# Nanobody variants against a dioxygenase ferredoxin

The target was the ferredoxin component of a bacterial dibenzofuran dioxygenase.

Target sequence: MTNNDVEVALPNVEGRTWRRACAAHDVPEDEGLCVGTLPPVSVFVTEGEYFCIDDTCTHETYSLADGWVADGFVECALHLAKFNLRTGEPLAPPATTAVAVHPVALVDGVLYVALPSAYLIKE

Starting nanobody, numbered sequentially along the chain: QLQLVESGGGLVQAGGSMRLSCAASRNTADLAVGWHRQAPGKQRELVAKIIGEITRYADSVKGRFTISRDNTKNTVYLQMNSLKVEDTAVYYCAARPSGSPWSYWGQGTQVTVSS

Structure prediction before any mutation:
Amino acid sequence: MTNNDVEVALPNVEGRTWRRACAAHDVPEDEGLCVGTLPPVSVFVTEGEYFCIDDTCTHETYSLADGWVADGFVECALHLAKFNLRTGEPLAPPATTAVAVHPVALVDGVLYVALPSAYLIKE
Amino acid sequence: QLQLVESGGGLVQAGGSMRLSCAASRNTADLAVGWHRQAPGKQRELVAKIIGEITRYADSVKGRFTISRDNTKNTVYLQMNSLKVEDTAVYYCAARPSGSPWSYWGQGTQVTVSS
């Protein structure tokens, strides 16, 4: 018996499953791209680095993918709440609650996100 | 199946004003519409967008540019005031569904600001 398969594996992240998110080239530089999970998550790029956070703004229910990305933050379009893309923490009021962040990996031009099992894939 | 056609570009002196129009082949009220620009040797950048009635702007144009939408004419406008030489670029109208990539693009209109 031989182990002939060497998986170019995504690192194991305890309590999470890697899911295909999108092609990396589909992520706009100034905004995000929403992935069809429940709850929804969105993928962002800034300065060549990719991030994934929950899509729902914690100040008011609104899609963060429709926000504006600058200086490592996404600004919610509705009331201009800003969230740190790396940590999910709000910069200042009106938001006071962080959005959840999820690990991202880029493999052969495709982005994967490591999501908790409670996140459902919308078919 | 959505076509976008920009118009209104041309030559203008610094400090001047210009209005660009983006005529759409159908109603865009359910889409985000944005104006992007590309100066020579630079990457294309989003300068203004409208989603529903919400408008947002790049820092470089805040206070000088205003985006608006007239759904009865299927047209989105970019009013550009206090123009600077740095605003010289090809301006593109683009549209996207919420959360999606910018997938519909016009062919662009040249704006040239002379000193």

All structures and binding outcomes here were computed by a structure prediction model, and none was measured in an assay.

## Trial 1: Lys49 to Gln

Lys49, in the binder's CDR2, formed a salt bridge with target Glu31, lay against Glu31 and Trp68, and hydrogen bonded to the backbone of Asp66 and Gly67. Its replacement with Gln was predicted to be strongly deleterious. The variant had no reliable binding pose, perhaps because a shorter, neutral amide could not stand in for the charged amine on this acidic surface.

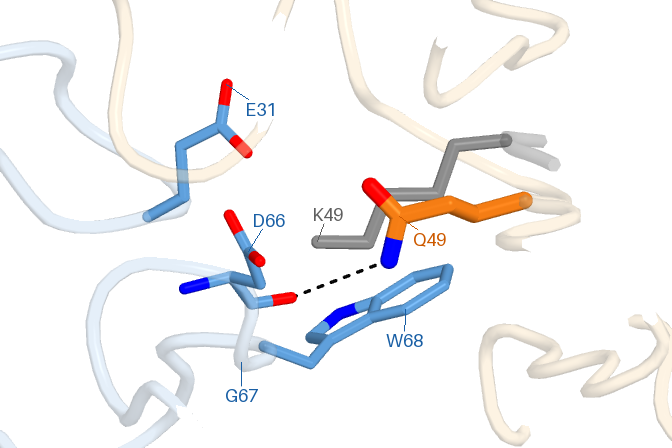
Lys49 to Gln, with the old side chain in gray, the new one in orange, and target Glu31, Asp66, Gly67 and Trp68 in blue. In every panel, a dashed line is a polar contact in that particular model; the text follows the consensus of the predictions, so the two can differ.

## Trial 2: Ile54 to Asp

Ile54 of CDR2 rested against target Tyr62, Ala77 and Leu78. Asp in its place was predicted to be deleterious. The model could not place this variant with confidence, and a carboxylate probably suited that largely nonpolar patch poorly.

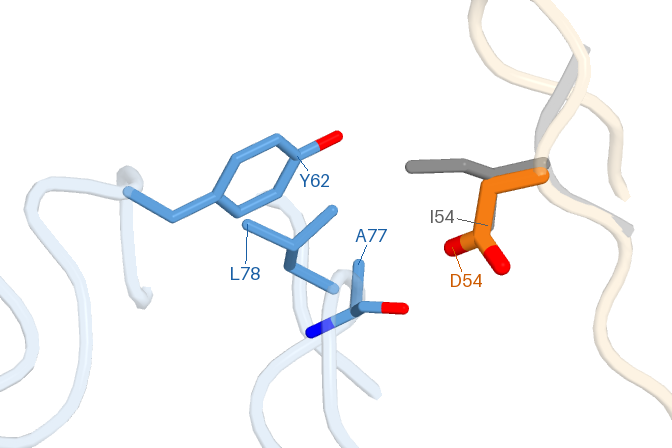
Ile54 to Asp, beside target Tyr62, Ala77 and Leu78.

## Trial 3: Arg96 to Tyr

In CDR3, Arg96 formed salt bridges with target Glu31 and Asp66. The prediction for Tyr here was strongly deleterious. No dependable pose emerged, plausibly because a neutral ring could not balance those acidic side chains.

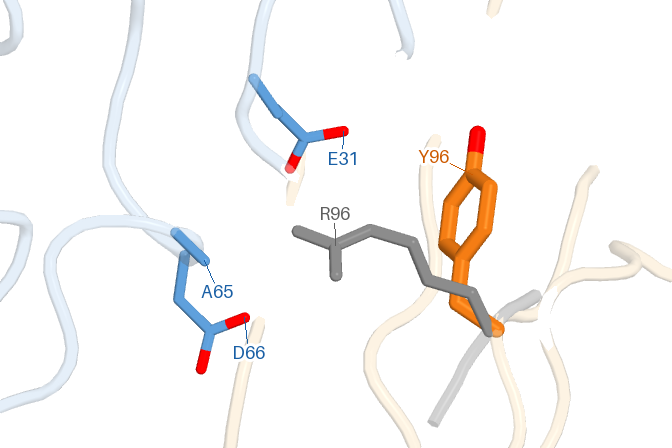
Arg96 to Tyr, overlaid on the parent's pose, with target Glu31, Ala65 and Asp66.

## Trial 4: Arg96 to Ala

Binder Arg96, the partner of target Glu31 and Asp66, was next replaced with Ala. This was predicted to be highly deleterious, and the pose was again uncertain. Since a small residue fared like a large one, the lost charge seemed a likelier cause than crowding.

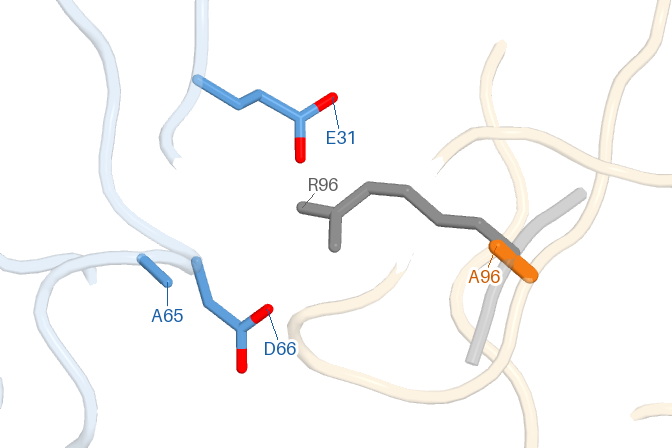
Arg96 to Ala, near target Glu31, Ala65 and Asp66.

## Trial 5: Pro101 to Arg

Pro101 of CDR3 lay against target Leu33. Replacing it with Arg was predicted to be beneficial, and the variant became the parent sequence.

Arg101 gave up Leu33 and reached target Asp26, forming a salt bridge. Elsewhere, binder Arg96 gained a hydrogen bond to the backbone of target Gly32, while binder Ile51 lost its packing against target Asp66. Pairing with another acidic residue may have outweighed the lost packing.

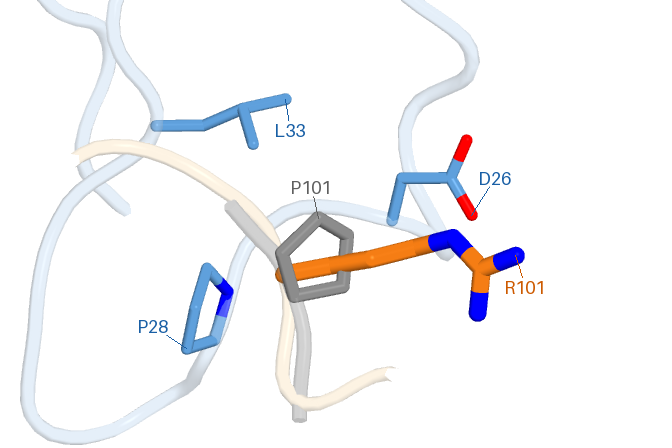
Pro101 to Arg, with target Asp26, Pro28 and Leu33.

## Trial 6: Ala32 to Val

Ala32, in the binder's CDR1, made no consistent contact with the target. Val at this position was predicted to be strongly beneficial, and it joined Arg101 in the parent sequence.

Val32 only grazed target Asp66, and the hydrogen bond from binder Arg96 to target Gly32 disappeared. These contacts did not explain so large a gain. One possibility was that the bigger side chain helped to support the binding loops from within.

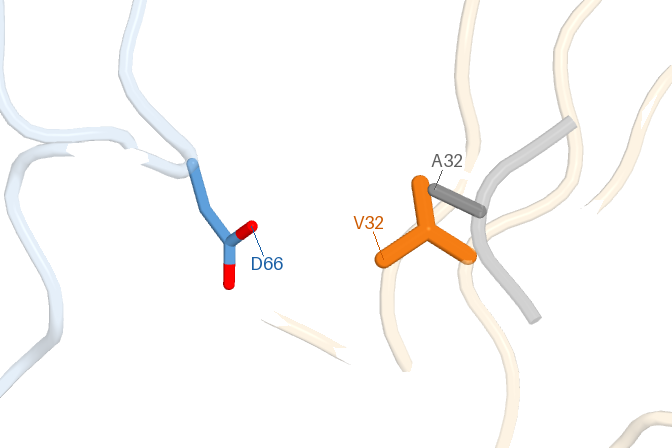
Ala32 to Val, near target Asp66.

## Trial 7: Ile54 to Val

In the new parent sequence, binder Ile54 contacted target Tyr62 and Leu78. Shortening it to Val was predicted to be deleterious. Val54 met target Ala77 instead, and binder Arg56 gained a hydrogen bond to the Leu78 backbone. Together with the Asp result, this suggested that the patch needed both nonpolar character and sufficient reach.

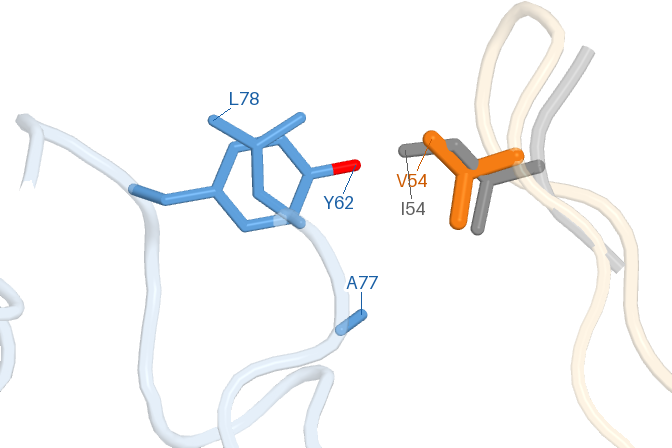
Ile54 to Val, beside target Tyr62, Ala77 and Leu78.

## Trial 8: Ile51 to His

Ile51 of CDR2 made only glancing contact with target Tyr62, Asp66 and Ala77. The model predicted His here to be deleterious, even though it formed a hydrogen bond with Tyr62. That bond may not have repaid the cost of fitting a polar ring where an aliphatic side chain had been.

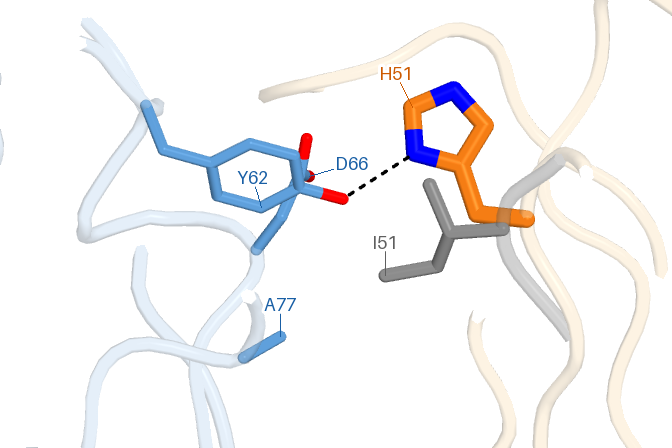
Ile51 to His, with target Tyr62, Asp66 and Ala77.

## Trial 9: Arg56 to Lys

Arg56 of CDR2 lay along target Trp68 and Leu80 and hydrogen bonded to the backbone of Ala77. Its replacement with Lys was predicted to be deleterious.

Lys56 contacted Trp68 and Ala77 and formed a salt bridge with target Glu75, but lost Leu80 and the backbone bond. Positive charge alone was apparently insufficient, which pointed to the shape and hydrogen bonding of the guanidinium group.

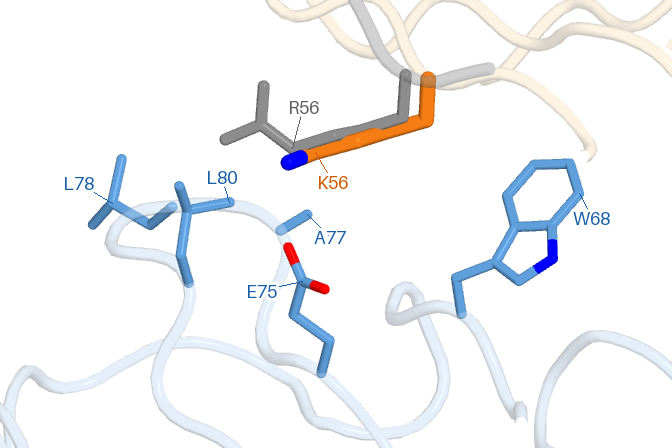
Arg56 to Lys, among target Trp68, Glu75, Ala77, Leu78 and Leu80.

## Trial 10: Lys49 to Arg

Arg replaced binder Lys49, which engaged target Glu31, Trp68 and the backbone of Asp66 and Gly67. A strongly deleterious effect was predicted.

Arg49 kept the salt bridge, the Trp68 contact and the Asp66 bond, but lost the Gly67 bond and the packing against Glu31. Binder Ala58 also parted from Trp68, while binder Ile51 met Asp66 and binder Arg56 paired with target Glu75. The site probably fitted the compact amine of Lys better than a broad guanidinium group.

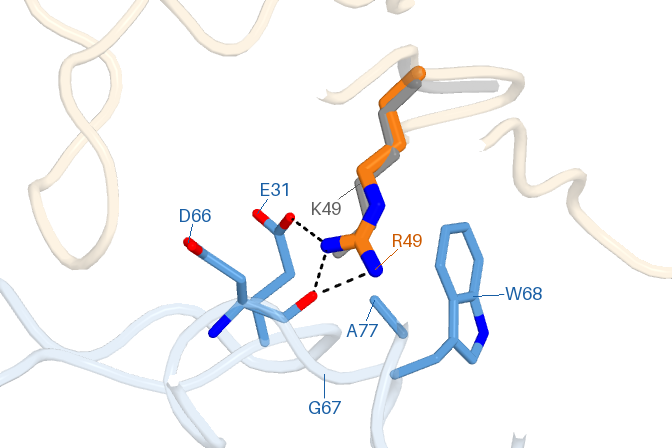
Lys49 to Arg, with target Glu31, Asp66, Gly67, Trp68 and Ala77.

## Trial 11: Arg56 to Leu

Binder Arg56, which touched target Trp68, Leu80 and the Ala77 backbone, was changed to Leu. This was predicted to be deleterious.

Leu56 sat against Trp68 and Ala77, without the hydrogen bond or the Leu80 contact. Binder Ile51 gained packing with target Asp66, and binder Lys49 lost its packing with target Glu31. A shorter, nonpolar side chain seemed to reproduce only part of the role of Arg.

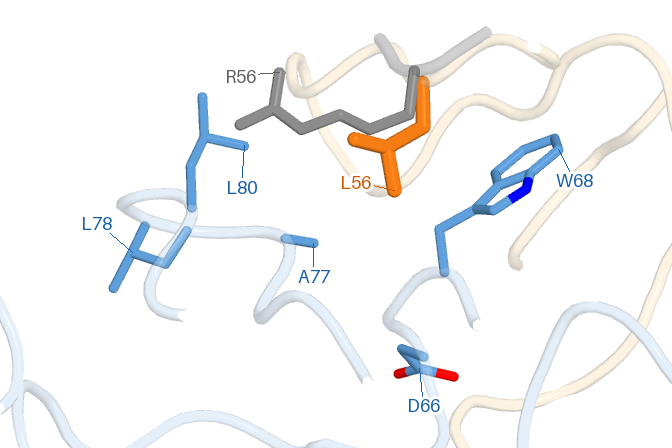
Arg56 to Leu, near target Asp66, Trp68, Ala77, Leu78 and Leu80.

## Trial 12: Arg96 to Ser

Binder Arg96 still bridged target Glu31 and Asp66 in the parent sequence. Ser in its place was predicted to be severely deleterious, and the complex could not be modelled with confidence. As with Tyr and Ala, the missing positive charge was the likely cause.

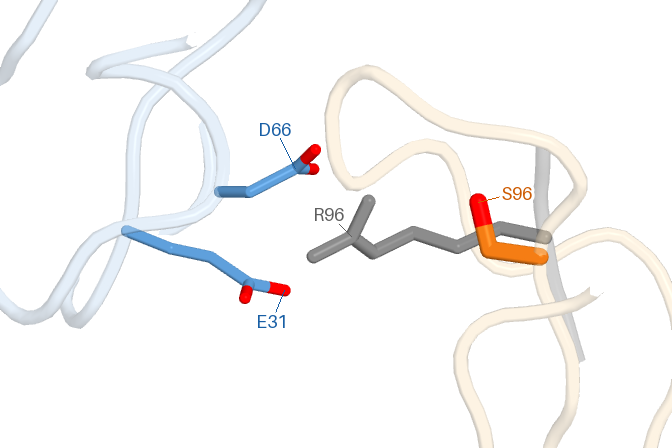
Arg96 to Ser, beside target Glu31 and Asp66.

## Trial 13: Arg56 to Ile

Ile replaced binder Arg56 at its contact with target Trp68, Leu80 and the Ala77 backbone. The predicted effect was strongly deleterious.

Like Leu, Ile56 touched Trp68 and Ala77 without a hydrogen bond, and binder Ile51 again met target Asp66. The contacts did not show why the penalty was larger, although branching close to the backbone may have contributed.

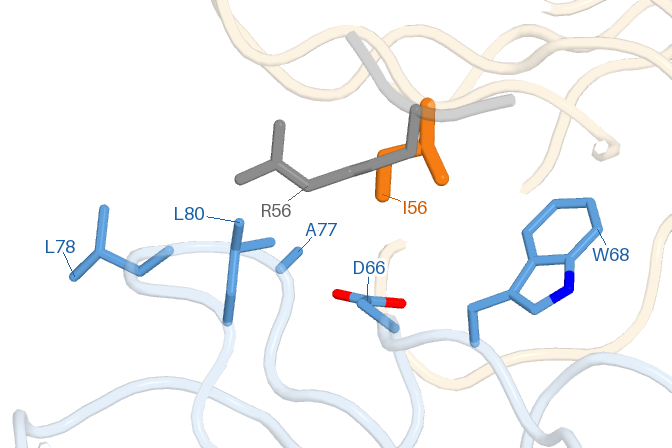
Arg56 to Ile, with target Asp66, Trp68, Ala77, Leu78 and Leu80.

## Trial 14: Ala58 to Leu

Ala58 of CDR2 rested on target Trp68. Enlarging it to Leu was predicted to be neutral, and the replacement was not carried forward. Leu58 kept the Trp68 contact, and binder Arg56 gained a hydrogen bond to the backbone of target Leu78. There appeared to be room for extra bulk, but little reward for it.

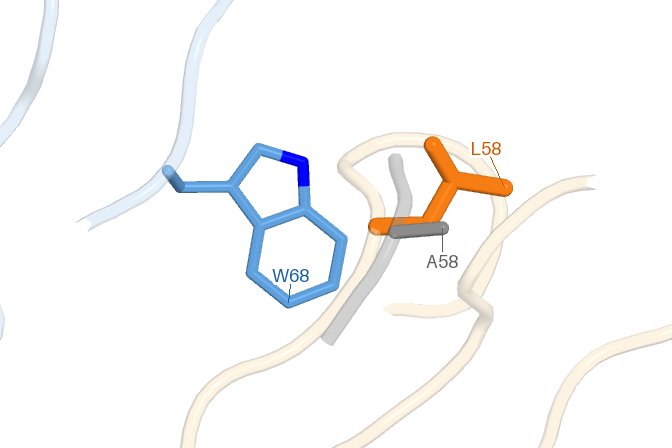
Ala58 to Leu, beside target Trp68.

## Trial 15: Lys49 to Thr

Binder Lys49, set among target Glu31, Asp66, Gly67 and Trp68, was replaced with Thr. The model predicted this to be highly deleterious and found no trustworthy pose. Thr presumably lacked both the length and the charge to link Glu31 with the nearby target backbone.

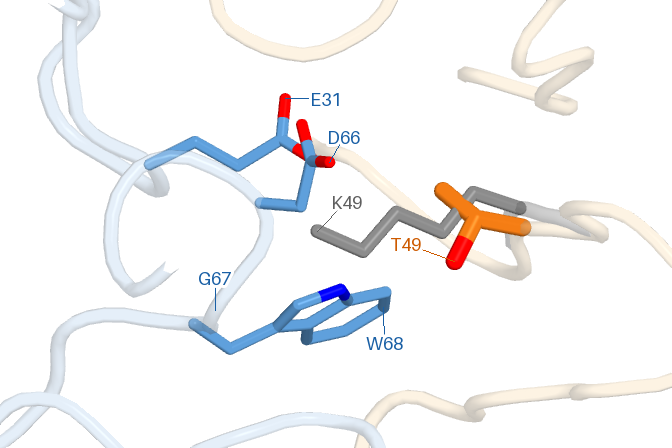
Lys49 to Thr, with target Glu31, Asp66, Gly67 and Trp68.

## Trial 16: Arg56 to Tyr

Tyr took the place of binder Arg56, which contacted target Trp68, Leu80 and the Ala77 backbone. This replacement was predicted to be strongly deleterious.

Tyr56 lay against target Gly67, Trp68, Ala77 and His79 and hydrogen bonded to the backbone of Cys76 and Ala77. However, the binder's framework residue Leu46 lost its backbone hydrogen bond and packing with target Asp30, and binder Lys49 lost its packing with target Glu31. Accommodating the ring may have shifted the nanobody, trading contacts elsewhere for local ones.

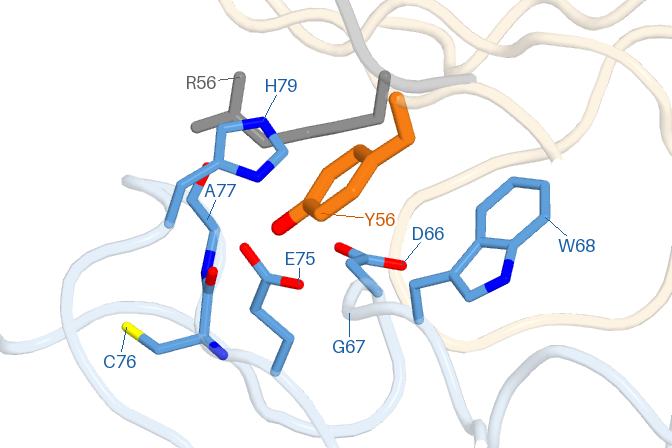
Arg56 to Tyr, among target Gly67, Trp68, Cys76, Ala77 and His79.

## The final design

The best design carried Ala32 to Val and Pro101 to Arg. Together they were predicted to be strongly beneficial relative to the start, and the interface was modelled with moderate confidence.

Final sequence: QLQLVESGGGLVQAGGSMRLSCAASRNTADLVVGWHRQAPGKQRELVAKIIGEITRYADSVKGRFTISRDNTKNTVYLQMNSLKVEDTAVYYCAARPSGSRWSYWGQGTQVTVSS

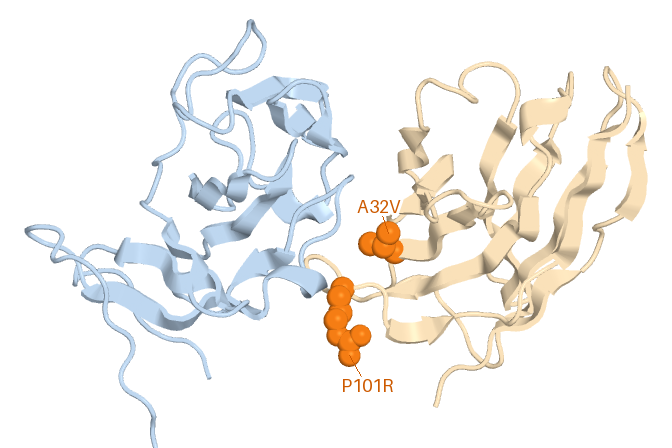
The whole final complex, with the target in pale blue, the binder in pale orange, and the Val32 and Arg101 side chains as orange spheres.

## What the predictions favored

The predictions favored precisely placed positive charge facing target Glu31 and Asp66. Binder Lys49 and Arg96 supplied it, and every replacement tried at either position was heavily penalized. Around them, binder Ser98, Gly99 and Trp102 hydrogen bonded to those acidic residues, Gly99 paired with the backbone of target Cys34, and binder Leu46 held target Asp30, although these positions were not varied.

On the less polar surface, the predictions preferred Ile at binder position 54, against target Tyr62 and Leu78, and Arg at 56, combining contact with target Trp68 and Leu80 with a bond to the Ala77 backbone. Binder position 58 accepted Ala or Leu. Val was favored at 32 despite minimal contact, and so was Arg at 101, although its salt bridge to target Asp26 was not among the final model's main contacts.

The predictions argued against removing the binder's charge at 49 or 96, exchanging Lys and Arg at 49 or 56, placing aliphatic or aromatic residues at 56, using a shorter or acidic residue at 54, and putting His at 51. A new hydrogen bond or salt bridge was not in itself a sign of better predicted binding.